# Tuning a nanobody against the ribonuclease VapC

An arginine on one helix of VapC, a ribonuclease from Spirochaetota, meets a modelled nanobody in two ways: its stem lies against an aromatic ring, and its charged tip pairs with a glutamate. Around it lies a mostly helical surface that mixes greasy and charged side chains.

Target sequence: MKTLYLLDTNIVSEPLKPVPDSRVLERLRRCDGMAAIPSVVWHELLFGVIRLPQGAGQRRLHAYLLEVVAPSLPVLAYDDHAAWVHASFRANLETEGKAQGFADGLIAATALANNLILVTRNTQYFRSIPNLNMENWFEA

Starting nanobody: EVQLVESGGGLVQAGGSLGLSCSASGLISSIFFVGWYRQAPGKQREFVARIFRNGVTEYADTVKGRFTISRDNAKNTVYLQMNSLKPEDTAVYYCSSWSTNFRQYWGQGTLVTVSS

A model of the two together, with the target as the first chain:
């Protein structure tokens, strides 16, 4: 299977919501084996677990990461190629006076470096980044 | 795949109790959580309760303290004990499971009617 999609935190977290968006669930099912997450998203998920008080809630989220996310979604590093891509578009955006959140830049750079479609609920946060292909699985 | 069969629905008077069962078969080892949802006529389906593989439970605010979800692993069955029932609890109750391969399965539903 060839990886085509890079998933943002909101997409990965959706199955745990009490009433998940059915369109997101269907796309996760159909794209099984074709999706990955950036290391920044993995960090956000792990931080979410570690910050919780020890107990049933923390164990539930930890189990989700170990039993669902890790086996199903490869983690893609922010490597030197991603850093080159990131530095390039960040510099261009600065000359145009368009600030970009650094964490969002790490995510976008990972997608661009691997020629992947970024899947996010918040496409507006990435619109200024050139050549970035995006989808919002919360929309039809 | 996973098959889910609900049972235990019926007519009960307000203030009464009723227990629902959800029997699972098929690829049971893939199930990450099992939950109960309900849909009243003309309303959207709403979350009631769910139980995760590790035993953690979650409840909708509208049922906390009145409903209890539990599991019998030997029988591959999840139960919903509903106490202090109100007419507003009247709905078709659906069992649902979520599997580690991102697949969701639904039972056929069982009707619960709470008369005043």

That arginine is the target's R60, numbering each chain sequentially rather than by an antibody scheme. The binder's CDR2 loop surrounds it, while CDR1, CDR3 and part of the framework cover the neighboring surface. All structures and binding outcomes here come from computation, not measurement. Each candidate is built from the running best and compared with it.

## F52Y

Our calculations indicate that F52Y strongly disfavors complex formation. The binder's F52, in CDR2, rests against the target's L16 and R60. Tyrosine adds only a hydroxyl, yet the model can no longer place the binder reliably, so the contacts offer no explanation.

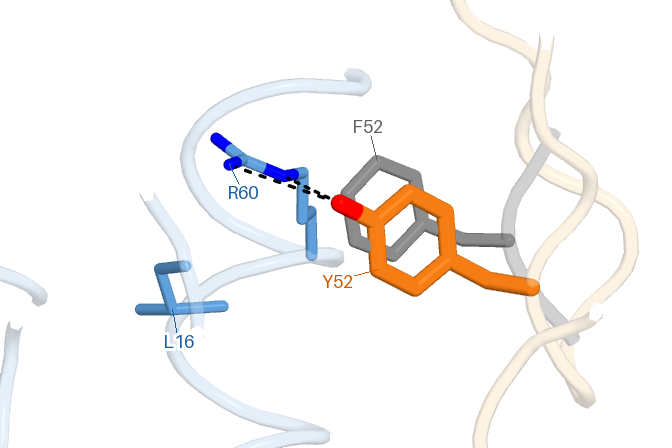
F52Y beside L16 and R60, with the old side chain in gray, the new one in orange and target residues in blue. Dashes in these pictures mark polar contacts in a single prediction; the text goes by what most predictions agree on, which may be fewer bonds.

## W98S

With W98S, predicted affinity decreases. The CDR3 tryptophan leans on the target's P15, and the serine variant has no dependable binding mode. A small polar side chain probably covers that proline poorly.

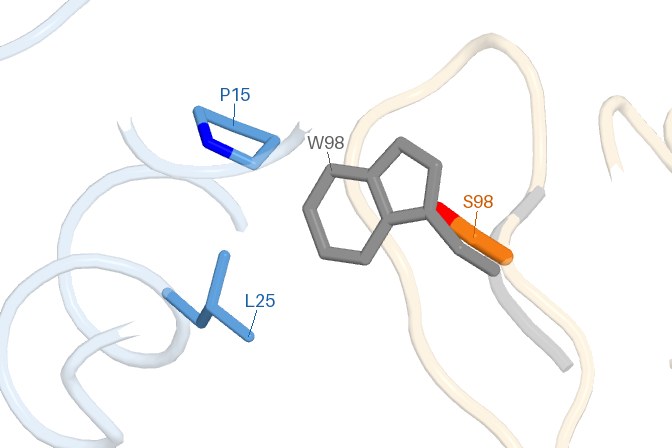
W98S with the target's P15 and L25.

## F32L, F52Y and R103L

F32L, F52Y and R103L modify the binder together, and its predicted affinity falls sharply. Beforehand, F32 in CDR1 covers the target's A63, Y64, E67 and V68, F52 meets L16 and R60, and R103 in CDR3 lies against R29. The new arrangement is uncertain, and the three effects cannot be separated.

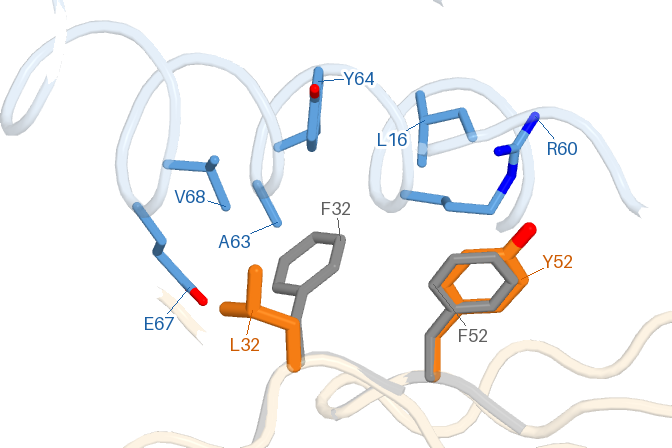
F32L and F52Y laid onto the earlier design's pose, near the target's L16, R60, Y64 and V68.

## N101L

For N101L, the computed call is much worse. This CDR3 asparagine only grazes the target's D32, and the leucine variant finds no convincing fit. So light a contact does not explain the loss. The starting design remains the running best.

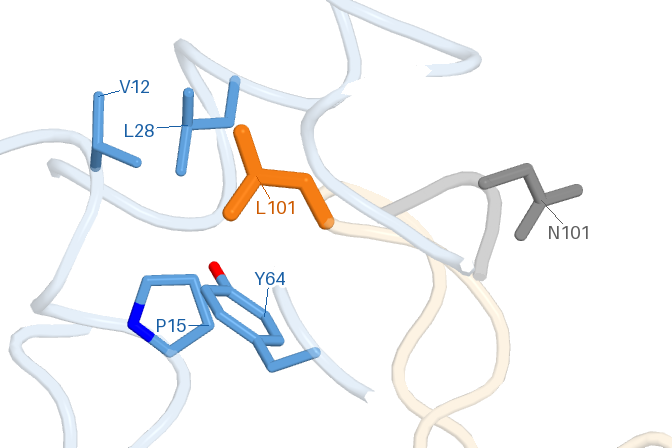
N101L laid onto the earlier design's pose, with the target's V12, P15, L28 and Y64.

## R103G

Predicted binding strength for the R103G variant is far higher than for the running best. The binder's R103 presses against the target's R29, putting two positive charges together. Glycine hardly reaches R29, and the binder's F102 now contacts it instead. Removing both charge and bulk plausibly lets the ring settle in. R103G is carried forward.

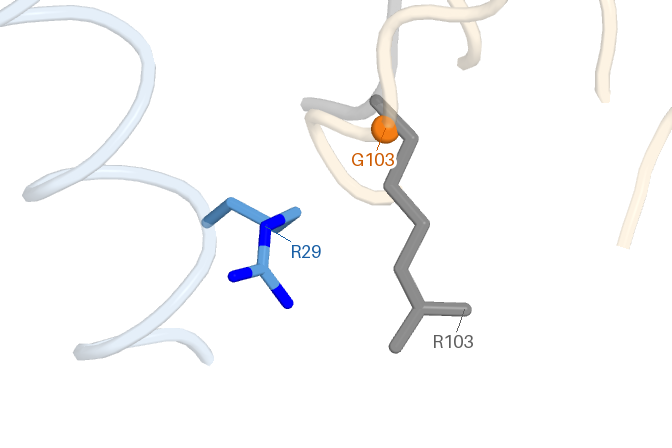
R103G beside the target's R29.

## N54L

With N54L, the binder is predicted to grip the target much less well. N54 in CDR2 only brushes the target's R59, R60 and A63, and the variant cannot be positioned with confidence. Leucine may suit this charged edge poorly, but the contacts do not settle it.

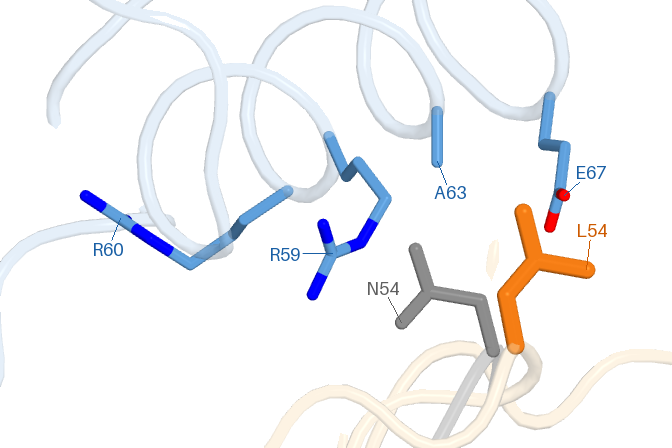
N54L with the target's R59, R60, A63 and E67.

## E58S

The calculations show E58S strongly disfavoring the complex. E58 in CDR2 lies along the target's R60 and forms a salt bridge with it. Serine has neither the reach nor the charge to do so, which may be why no reliable complex emerges.

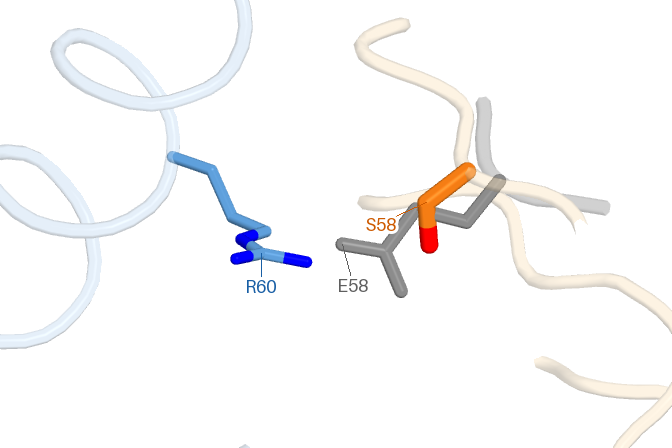
E58S beside the target's R60.

## T100N

If T100N is made, affinity is expected to drop steeply. The CDR3 threonine sits against the target's V68, while the asparagine variant's placement is unresolved. Threonine's methyl group is probably a better neighbor for valine than a polar amide is.

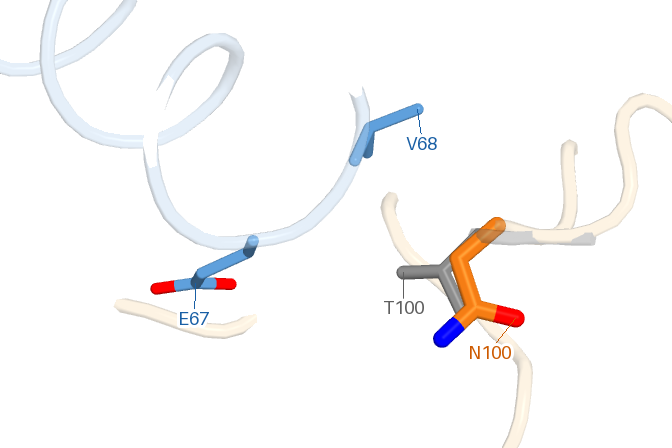
T100N with the target's E67 and V68.

## F52Y, W98M and G103N

Through F52Y, W98M and G103N, the binder's predicted affinity rises. Y52 reaches the target's L16 and R60, where F52 in the running best meets only R60. M98 keeps tryptophan's contact with P15 but gives up Y64 and V68, and N103 leans on R29.

Elsewhere, the binder's Y37 gains the target's V19, F102 trades R29 and D32 for P15, and R50 no longer sits close to the like-charged R60. No single substitution can take the credit, but tyrosine at 52, costly on its own earlier, is tolerated in this company. All three are carried forward.

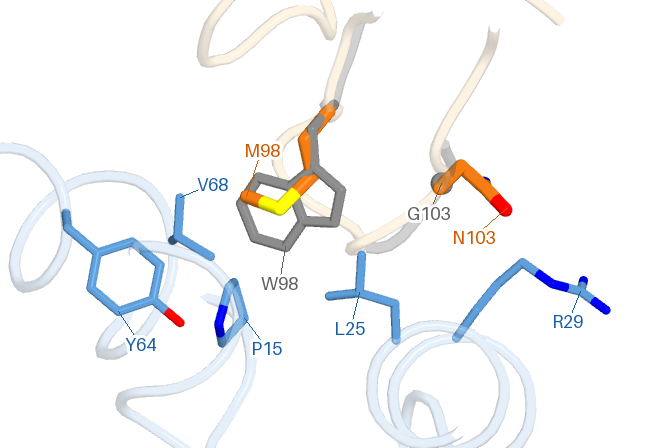
W98M and G103N with the target's P15, L25, R29, Y64 and V68.

## F32L

The predicted verdict on F32L is much worse. Leucine keeps the target's Y64 and V68 but loses A63 and E67, and the binder's E58 slips off R60. New contacts, from M98 to the target's L25 and a backbone hydrogen bond between F102 and R29, do not compensate. This stretch of helix seems to need the broad ring.

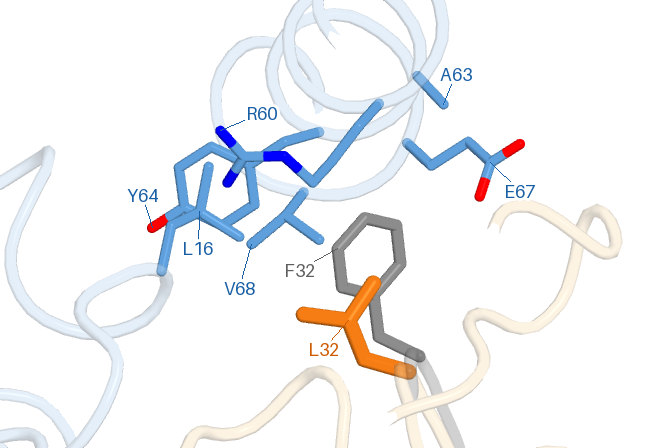
F32L with the target's A63, Y64, E67 and V68, plus L16 and R60.

## R50Y, V56Y and F102M

Binding for the R50Y, V56Y and F102M variant looks far weaker in the model than for the running best. In CDR2, R50 hydrogen-bonds to the target's backbone at L16, K17 and P18, and V56 touches A56 and R59. F102 nestles among P15, L28, Y64 and V68. The variant yields no trustworthy structure, and any of the substitutions could be responsible.

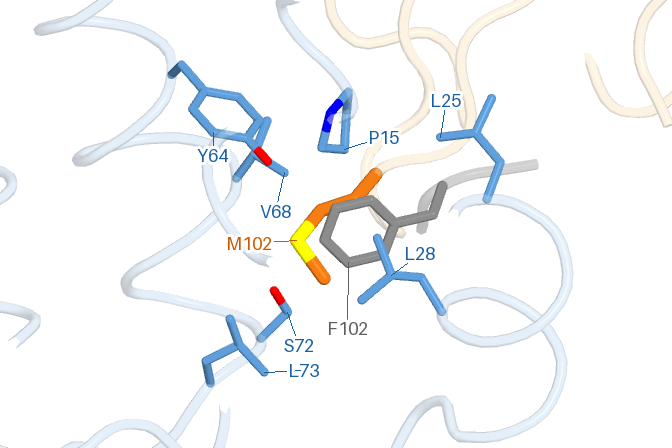
F102M among the target's P15, L25, L28, Y64, V68, S72 and L73.

## F32L, E58P and T100V

With F32L, E58P and T100V, the predicted grip is far poorer. These alter the binder's contacts with the target's Y64 patch, R60 and V68, respectively, and leave its position in doubt. F32L is already costly alone, so this says little about the other two.

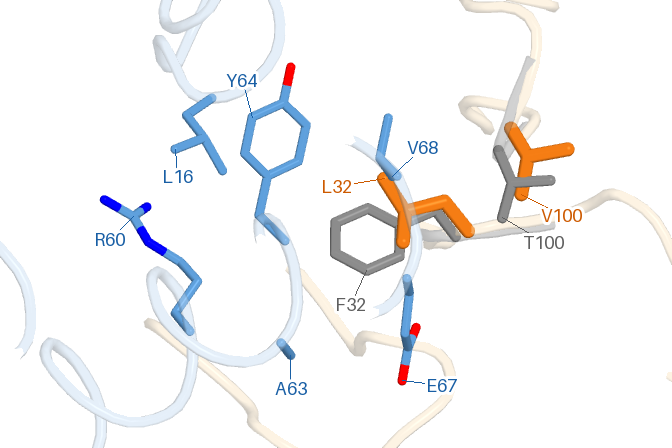
F32L and T100V near the target's L16, R60, A63, Y64, E67 and V68.

## T100N on the M98 background

Our calculations find that T100N disfavors complex formation here too. This time the model shows the trade: position 100 gains a backbone hydrogen bond with the target's S72 but loses its contact with V68. The nonpolar contact appears to be worth more.

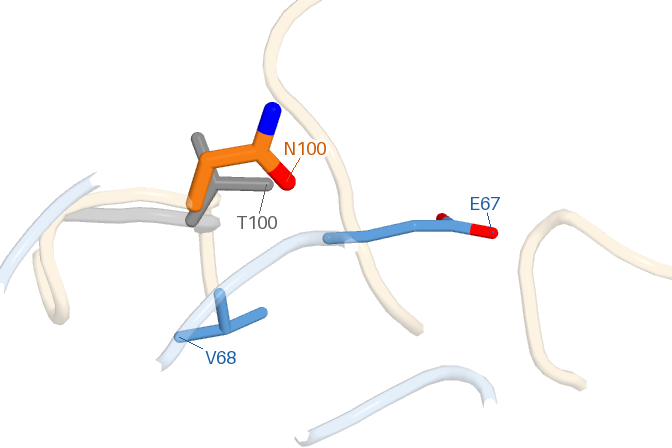
T100N near the target's E67 and V68.

## R53K, N54S and E58Y

Given R53K, N54S and E58Y, predicted affinity decreases greatly. In the running best, R53 forms a salt bridge with the target's E67, N54 skims R59 and A63, and E58 lies against R60. The variant has no well-defined binding mode. Losing the acid beside R60 would fit the E58S result, though it is not isolated here.

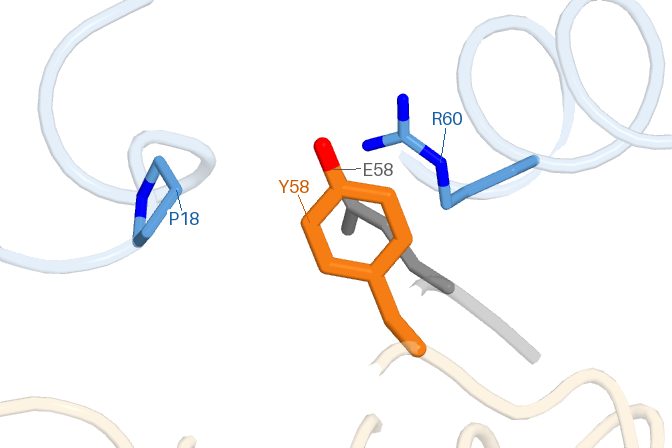
E58Y with the target's P18 and R60.

## N103G

N103G restores the glycine, and predicted affinity rises. The asparagine's contact with the target's R29 dwindles to almost nothing, and the binder's F102 regains that arginine. Since asparagine is neutral, the preference for glycine probably reflects space or backbone flexibility as well as charge. This becomes the running best.

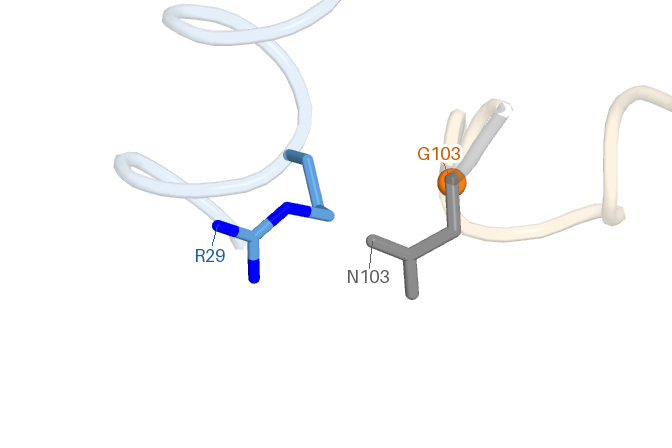
N103G next to the target's R29.

## Y52R

For Y52R, the model's call is much worse. Y52 rests on the target's L16 and R60, and the arginine variant cannot be placed securely. Replacing the ring with a positive charge beside R60 likely costs packing and adds repulsion.

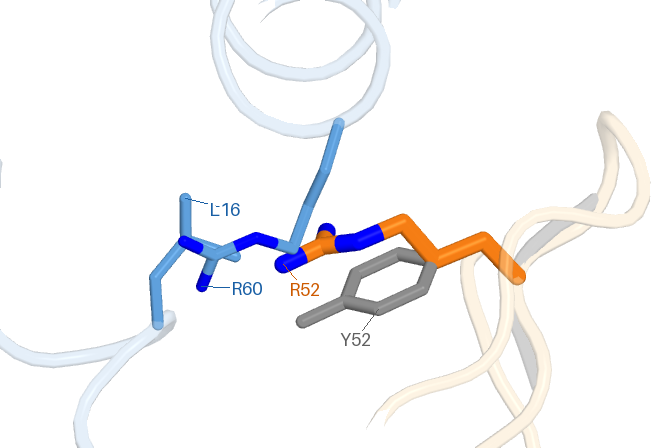
Y52R laid onto the earlier design's pose, with the target's L16 and R60.

## What VapC asks of a binder

The best design overall carries F52Y, W98M and R103G. It is predicted to bind far better than the start, with a confidently modelled interface.

Final nanobody: EVQLVESGGGLVQAGGSLGLSCSASGLISSIFFVGWYRQAPGKQREFVARIYRNGVTEYADTVKGRFTISRDNAKNTVYLQMNSLKPEDTAVYYCSSMSTNFGQYWGQGTLVTVSS

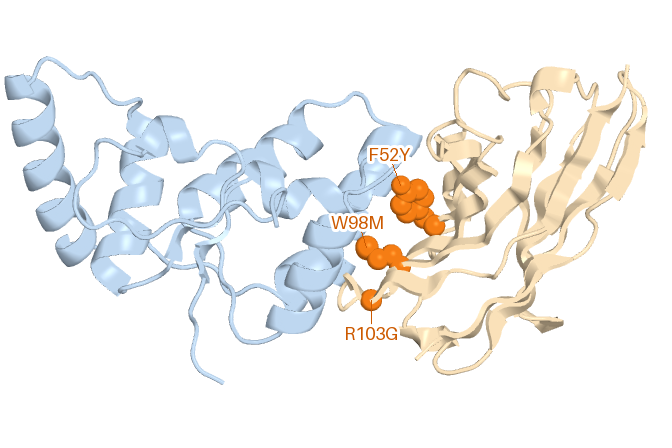
The final complex, with the target in pale blue, the binder in pale orange and side chains that differ from the start as orange spheres.

The predictions favor phenylalanine at binder position 32, spanning the target's A63, Y64, E67 and V68, and an aromatic ring at 52 against L16 and R60, with tyrosine succeeding only alongside other changes. They also favor an acid at 58 for R60, a sizable nonpolar side chain at 98 over P15, and threonine at 100 against V68. Glycine at 103 appears to leave room for F102 to reach R29.

The modelled interface also uses the binder's F102 in a hydrophobic patch, R53 paired with E67, and R50, Y37 and F47 along the target's loop around P18, though none is tested alone.

The predictions argue against positive charge facing the target's R29 or R60, and against shrinking the binder's side chains at 32 or 58 or cutting 98 down to serine. They also disfavor leucine in place of N54 or N101, however lightly those asparagines touch the target.